# Mutations at the interface of a nanobody with ClpS

The target is the ATP-dependent Clp protease adapter protein ClpS from Rhizobium.

Target sequence: MGSKDGALKPKTATKPRLKRPRLYKVILVNDDYTPREFVILVLRAVFRMSEETGYRVMMTAHKLGTCVVVVCARDIAETKASEATDLAKDAGFPLMFTTEPEE

Starting nanobody, numbered sequentially along the chain: QVQLQESGGGLVQPGGSLRLSCAASGRNIGFYAMGWFRQAPGKGREFVASIDFLGSKTDYTDSVKGRFTISRDNAKNTMYLQMNNLKPEDTATYYCARLTFVGGKLVVGNADHWGQGTQVTVSS

Structure prediction before any mutation:
Amino acid sequence: MGSKDGALKPKTATKPRLKRPRLYKVILVNDDYTPREFVILVLRAVFRMSEETGYRVMMTAHKLGTCVVVVCARDIAETKASEATDLAKDAGFPLMFTTEPEE
Amino acid sequence: QVQLQESGGGLVQPGGSLRLSCAASGRNIGFYAMGWFRQAPGKGREFVASIDFLGSKTDYTDSVKGRFTISRDNAKNTMYLQMNNLKPEDTATYYCARLTFVGGKLVVGNADHWGQGTQVTVSS
């Protein structure tokens, strides 16, 4: 919703300017079966991370259970999460990437 | 998908050497463990060697340990089998295949995306 010229609403001081599109997090979910090196390989291939950044993201997910990989537009987030998860499934690993709205 | 093509087979005398290549096209094999298998006439296909996706862990059937070396060059999308000190019992059609994991373990029985095979004949 954007505030539009000619709105019939009362002359309130609160109406928002045009909102930016809602962004979505892509989230790496830790599991006990996917080798760490494979996780890094996927982060480099799908999310274009350096090996060093991929290691940090993988270790964060290992330690904390999850790690935010990227925040982007919904369609991009869903596409990349699906690409990464499908790549792992094709290789035989349960590695999963999910999406959720950024608050 | 990945498509595999073996090459490098031939006729060789006992004690000789051959190097097999498994060239891949389509998706890069760097995401997959890979394996070599062989099949002699009238016999089932048997496992020869495997290599994990990094090239850091290898495994071999007992009859080839110390004589065969599996390797990979992911930049060239190619896997290799160096075969030294060949014996008549190594005579077979050699195939490469993709391997997958099930339950965290490499499962050679689920090999797929088989190549066409290359013949190795070891004869006096």
């Amino acid at each position: 919703m954007g505030s539009k010229d000619g709105a019939l609403k009362p002359k309130t001081a609160t109406k928002p300017r045009l909102k930016r599109p809602r962004l979505y997090k892509v989230i790496l979910v830790n599991d006990d079966y996917t080798p760490r090196e494979f996780v890094i390989l996927v982060l480099r291939a799908v999310f274009r991370m350096s090996e060093e950044t991929g290691y940090r993201v993988m270790m964060t997910a290992h330690k904390l259970g999850t790690c935010v990989v990227v925040v982007c537009a919904r369609d991009i987030a869903e596409t990349k999460a699906s690409e990464a998860t499908d790549l792992a499934k094709d290789a035989g690993f349960p590695l999963m990437f999910t999406t959720e709205p950024e608050e | 998908q990945v498509q595999l093509q073996e090459s490098g087979g031939g006729l060789v005398q006992p004690g000789g050497s051959l190097r097999l290549s498994c060239a891949a096209s389509g998706r890069n094999i760097g995401f997959y463990a890979m394996g070599w298998f062989r099949q002699a006439p009238g016999k089932g296909r048997e496992f020869v060697a495997s290599i994990d996706f990094l090239g850091s862990k290898t495994d071999y059937t007992d009859s080839v340990k110390g004589r065969f070396t599996i390797s990979r060059d992911n930049a060239k999308n190619t896997m290799y089998l160096q075969m030294n000190n060949l014996k008549p019992e190594d005579t077979a059609t050699y195939y490469c295949a993709r391997l997958t994991f099930v339950g965290g373990k490499l499962v050679v029985g689920n090999a797929d995306h088989w190549g066409q095979g290359t013949q190795v004949t070891v004869s006096s």

All structures and binding outcomes reported here come from computation rather than measurement.

## CDR2 and CDR3 near target Glu37 and Phe93

The first design carries L54S+F101Y. In the starting nanobody, Leu54 of CDR2 rests against target Glu37, and Phe101 of CDR3 against target Phe93. The pair ranks better and becomes the incumbent, the best design so far. Ser54 only grazes Glu37, while Tyr101 keeps Phe93, reaches target Gly92 and forms a main-chain hydrogen bond with target Ala91. Binder Thr100 also meets Ala91, and binder Arg27 leaves target Leu87. A better-seated CDR3 may explain the gain, but the two mutations cannot be separated.

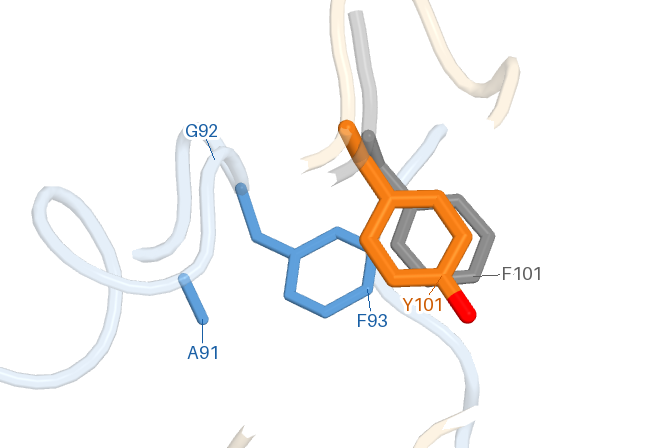
F101Y beside target Ala91, Gly92 and Phe93, with the old side chain in gray, the new one in orange and target residues in blue. In every panel, a dashed line is a polar contact in that particular model; the description keeps to bonds found in a majority of the models.

Y101S replaces the tyrosine that now lies along target Ala91, Gly92 and Phe93. Predicted binding is far weaker. Ser101 retains only Phe93, and binder Thr100 loses Ala91. The hydrogen bond disappears although it involves no side-chain atoms, suggesting that the ring holds the CDR3 backbone in position.

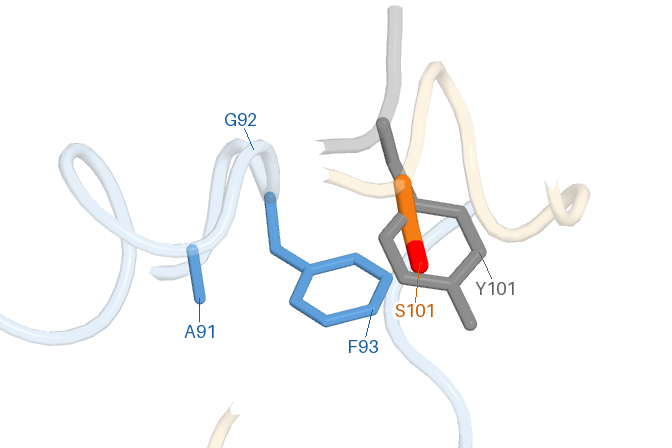
Y101S with target Ala91, Gly92 and Phe93.

## CDR1 and CDR2 against the target helices

F31N+F53V changes binder Phe31 in CDR1, which contacts the helical target residues Phe38, Leu41, Val42, Ala45 and Leu87, and binder Phe53, which contacts target Pro35, Glu37 and Phe38. This design ranks far worse and yields no reliable binding geometry. Polar asparagine and small valine probably cover this largely hydrophobic surface poorly.

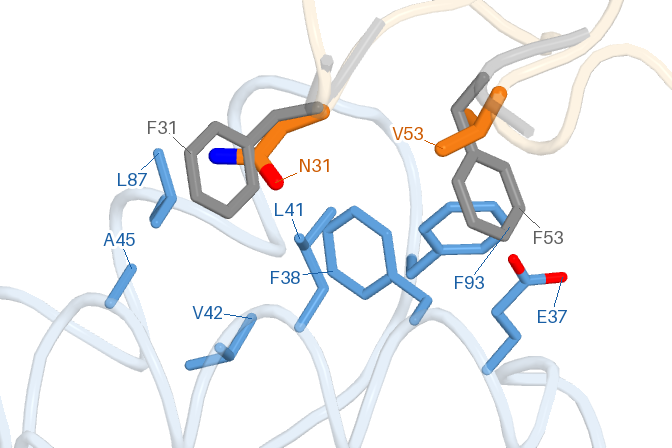
F31N+F53V overlaid on the incumbent's pose, near target Phe38, Leu41 and Leu87.

F31L+Y101P removes the binder's rings from the Phe38 helix and from the Ala91 to Phe93 stretch of the target. The combination is expected to reduce affinity sharply, and its docking is uncertain. Leucine offers less surface than phenylalanine, and proline restricts the backbone and lacks an amide hydrogen. Either could be responsible.

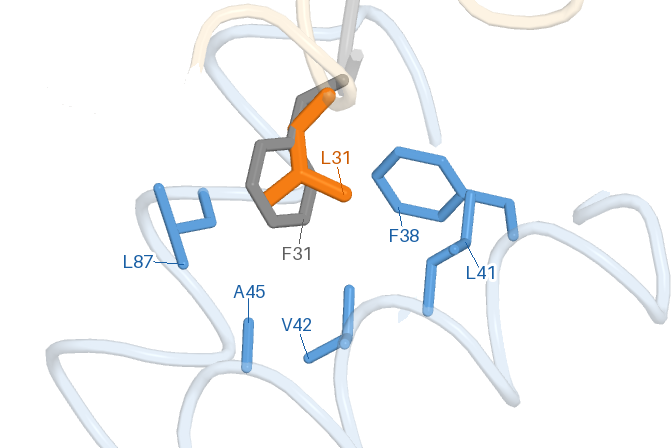
F31L with target Phe38, Leu41, Val42, Ala45 and Leu87.

In F31I+F53K, the mutations again fall on the two binder phenylalanines that share target Phe38. Predicted binding is much weaker, with no well-defined complex. Lysine could in principle pair with target Glu37, but any such benefit seems insufficient to offset losing both rings.

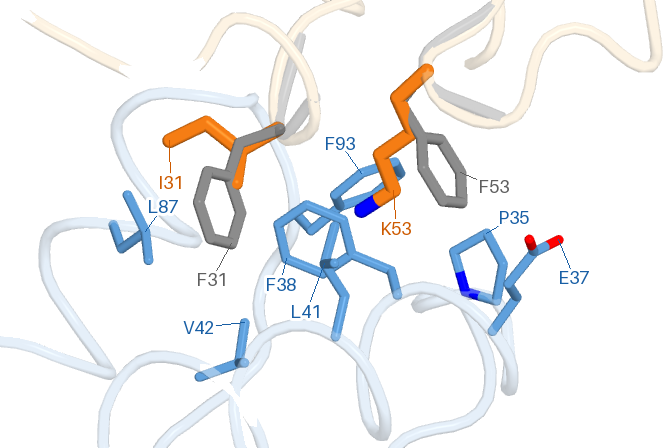
F31I+F53K superimposed on the incumbent's pose, near target Glu37, Phe38 and Leu41.

Y32M alters a CDR1 tyrosine that hydrogen-bonds to target Asp90 and lies against Asp90 and Ala91. It ranks better and joins the incumbent. Met32 has no persistent target contact, but binder Arg98 gains a hydrogen bond to the Asp90 backbone, while binder Tyr101 loses Gly92. Removing the ring may let neighboring residues settle differently, although the contacts do not clearly explain the gain.

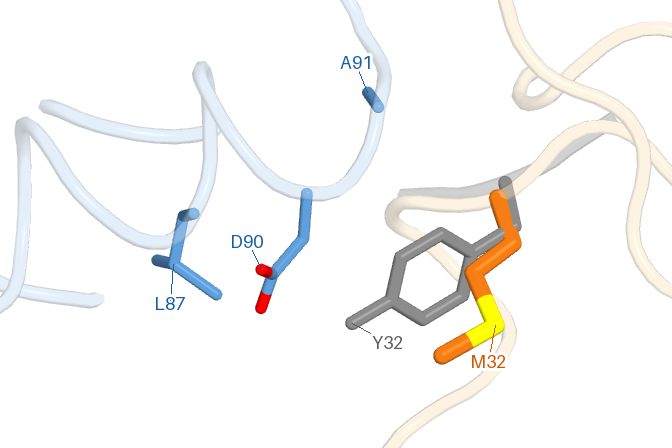
Y32M with target Leu87, Asp90 and Ala91.

F31L+F53L puts leucine in place of binder Phe31, on the target helices, and binder Phe53, which now touches target Leu41 as well as Pro35, Glu37 and Phe38. The design ranks far below the incumbent and cannot be placed with confidence. Because both side chains remain nonpolar, size or flat ring shape probably matters at one or both positions.

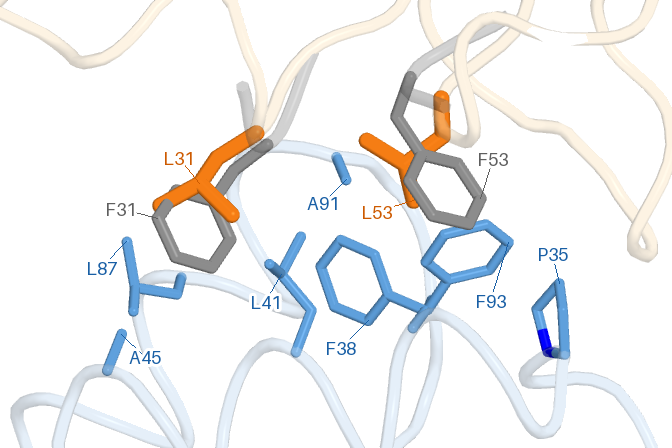
F31L+F53L overlaid on the incumbent's pose, near target Pro35, Phe38, Leu41 and Leu87.

F53L+Y101R pairs the same CDR2 mutation with replacement of the tyrosine that meets target Ala91 and Phe93. Predicted binding weakens greatly, and no dependable pose emerges. Retaining binder Phe31 is not enough here, perhaps because leucine underfills its site or because charged, flexible arginine suits Phe93 poorly.

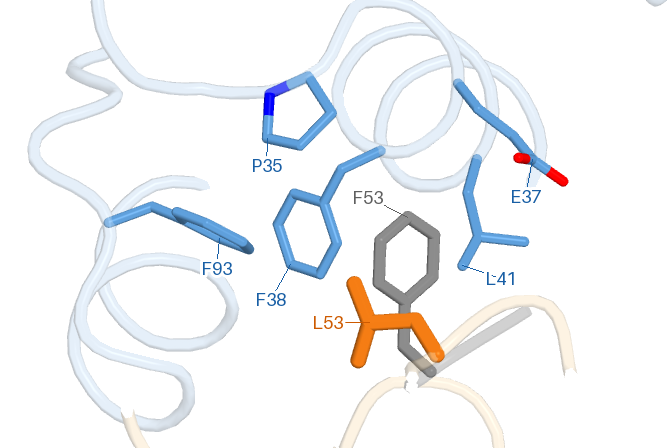
F53L placed on the incumbent's pose, with target Pro35, Glu37, Phe38, Leu41 and Phe93.

## The rim: target Tyr33, Asp90 and Glu37

R98S+G103R changes two CDR3 residues: Arg98, hydrogen-bonded to the backbone of target Asp90, and Gly103, which just brushes target Tyr33. The pair is expected to enhance affinity and is carried forward. Ser98 makes no lasting contact, whereas Arg103 lies against Tyr33 and hydrogen-bonds to it. Binder Arg27 also gains packing against Asp90. The long side chain at 103 plausibly extends the interface, though neither mutation is tested alone.

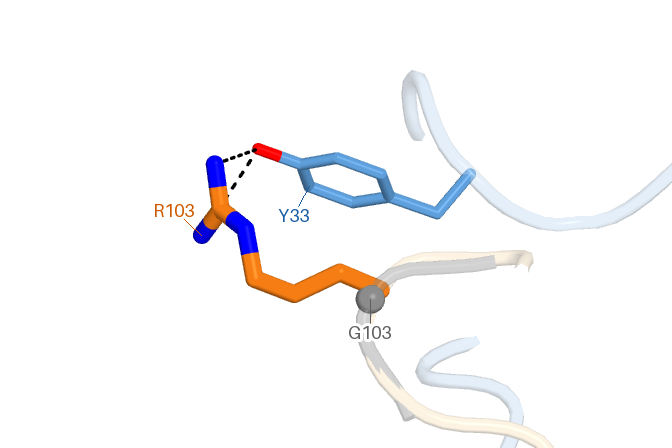
G103R with target Tyr33.

S54G+Y101L mutates the binder serine that skims target Glu37 and the tyrosine that sits against target Ala91 and Phe93. It ranks far worse, without a credible docking arrangement. Since serine has little contact to lose, the missing ring is the likelier cause, but glycine could also loosen CDR2.

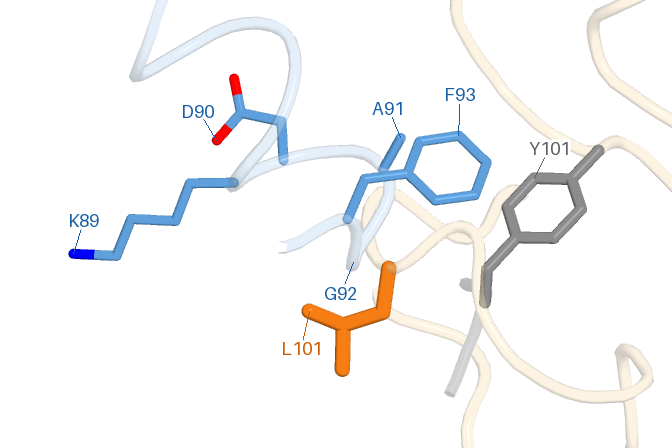
Y101L overlaid on the incumbent's pose, near target Ala91, Gly92 and Phe93.

R27S+Y101F replaces the CDR1 arginine that forms a salt bridge with target Asp90 and returns binder position 101, beside Ala91 and Phe93, to phenylalanine. Predicted binding is far weaker and the pose is unresolved. The starting nanobody docks with Phe101, which points toward the lost salt bridge, especially with binder Tyr32 and Arg98 already gone from Asp90. The tyrosine hydroxyl may also contribute.

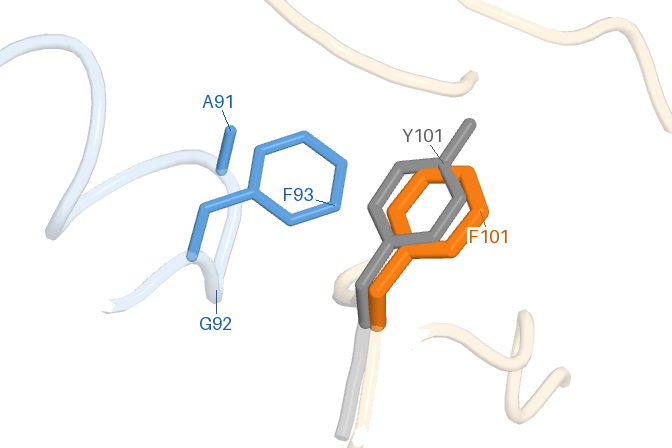
Y101F with target Ala91, Gly92 and Phe93.

R27Y+Y101I addresses the same binder residues, the partners of target Asp90 and of Ala91 and Phe93. A large reduction in affinity is expected, and the complex is again poorly defined. Tyrosine cannot supply arginine's positive charge, and branched isoleucine may fit badly where a flat ring lay.

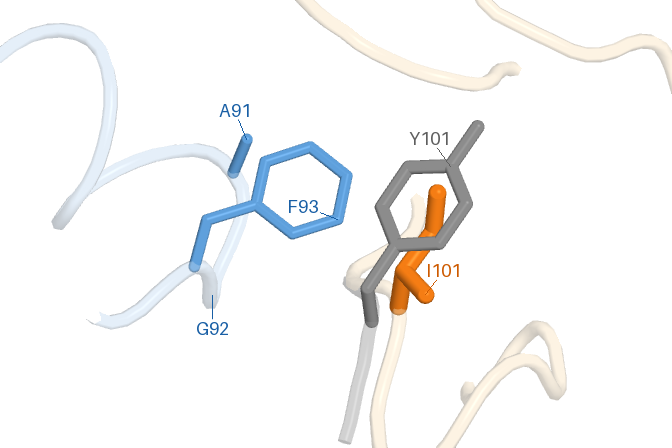
Y101I superimposed on the incumbent's pose, with target Ala91, Gly92 and Phe93.

R103K exchanges the binder arginine that packs against and hydrogen-bonds to target Tyr33. The ranking is essentially unchanged, and the incumbent keeps arginine. Lys103 preserves the packing without the hydrogen bond, so that bond appears dispensable when a long, basic side chain remains.

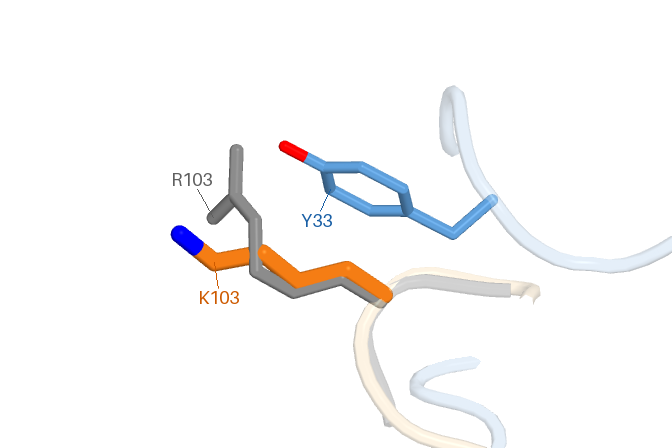
R103K with target Tyr33.

S54R lengthens the CDR2 serine that makes only marginal contact with target Glu37. This design ranks worse. Arg54 lies against Glu37 and forms a salt bridge with it, but binder Tyr101 loses its packing against target Ala91. A salt bridge at the edge may barely repay the cost of displacing water, and the bulkier residue may shift the nanobody.

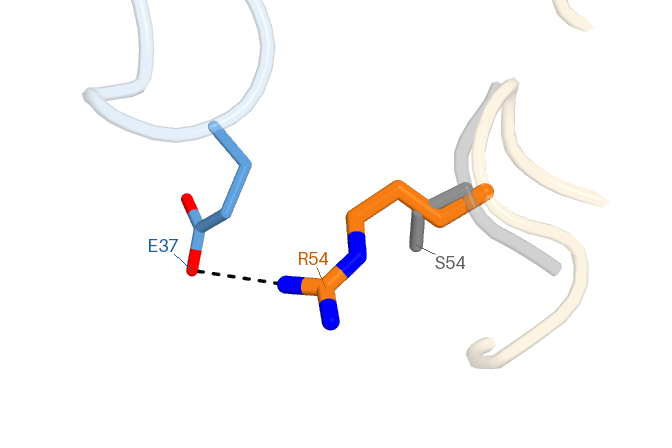
S54R with target Glu37.

## The surface around target Phe38

F53N changes only the binder ring that spans target Pro35, Glu37, Phe38 and Leu41. Predicted binding is much weaker, and no trustworthy pose remains. This single mutation shows that the model depends on position 53, probably because a small polar amide cannot replace the ring's hydrophobic packing.

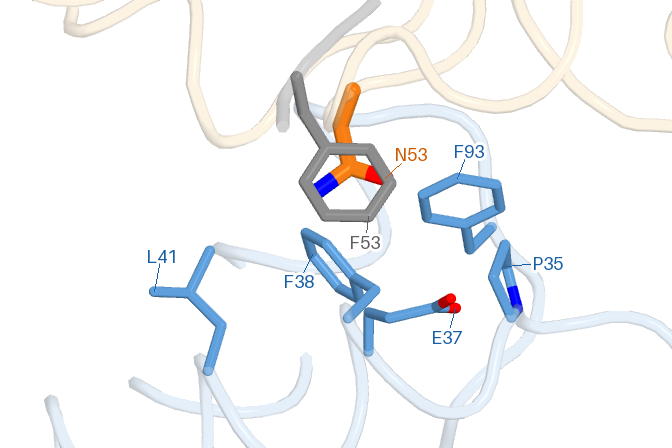
F53N placed on the incumbent's pose, with target Pro35, Glu37, Phe38, Leu41 and Phe93.

F53Y+Y101L adds a hydroxyl to that ring and replaces the binder tyrosine next to target Ala91 and Phe93. It ranks far worse, with an uncertain binding mode. Y101L also appears in an earlier, much weaker design, so this result says little about tyrosine at 53 on its own.

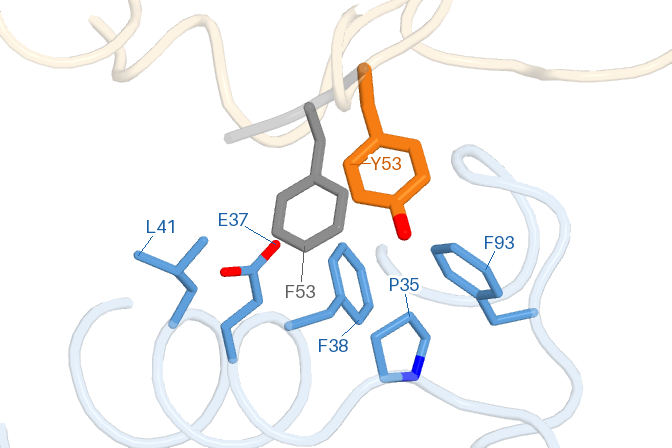
F53Y with target Pro35, Glu37, Phe38, Leu41 and Phe93.

F31Y+F53W enlarges both binder phenylalanines, which together cover the target from Pro35 to Ala45 and reach Leu87. The pair is expected to reduce affinity greatly, although a pose is retained. Tyr31 keeps target Phe38, Leu41 and Leu87 but loses Val42 and Ala45, and Trp53 trades target Pro35 for Phe93. Binder Thr100 and Tyr101 both lose their packing against target Ala91. The extra bulk probably displaces the nanobody from a close fit.

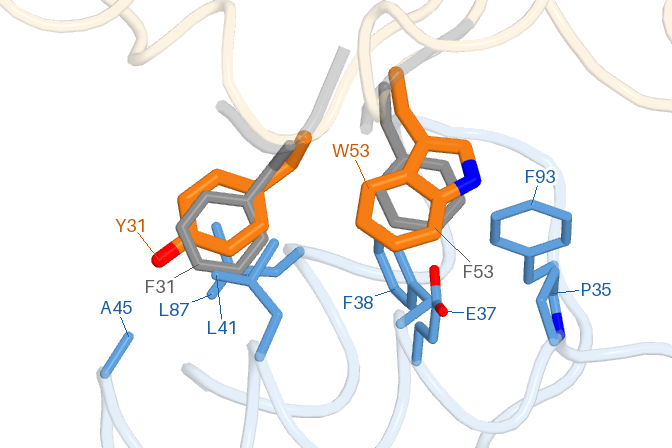
F31Y+F53W with target Pro35, Phe38, Leu41, Ala45, Leu87 and Phe93.

## The interface as a whole

The best design carries Y32M+L54S+R98S+F101Y+G103R. It ranks far better than the starting nanobody, and its interface is predicted with confidence.

Final sequence: QVQLQESGGGLVQPGGSLRLSCAASGRNIGFMAMGWFRQAPGKGREFVASIDFSGSKTDYTDSVKGRFTISRDNAKNTMYLQMNNLKPEDTATYYCASLTYVRGKLVVGNADHWGQGTQVTVSS

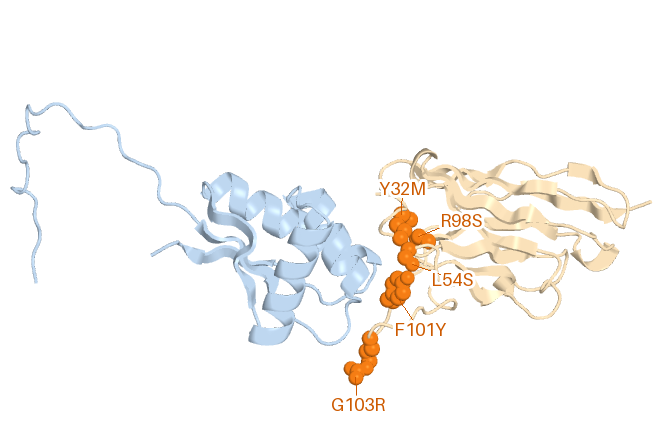
The final complex, with the target in pale blue, the binder in pale orange and side chains that differ from the start as orange spheres.

The predictions favor a binder built around three aromatic side chains. Phe31 and Phe53 cover the hydrophobic target surface around Phe38 and Leu41, while Tyr101 lies against target Phe93 and, with Thr100, holds CDR3 against Ala91. Single mutations support the importance of binder positions 53 and 101, whereas position 31 is only ever changed together with another.

At the rim, the predictions favor a long, basic residue at binder position 103 against target Tyr33 and, less certainly, Arg27 opposite target Asp90. Binder positions 32, 54 and 98 need little direct contact: methionine ranks above tyrosine at 32, and serine is accommodated at the other two. They disfavor small or aliphatic replacements for the three rings, enlarging both phenylalanines together, and reaching for target Glu37 with an arginine at binder position 54.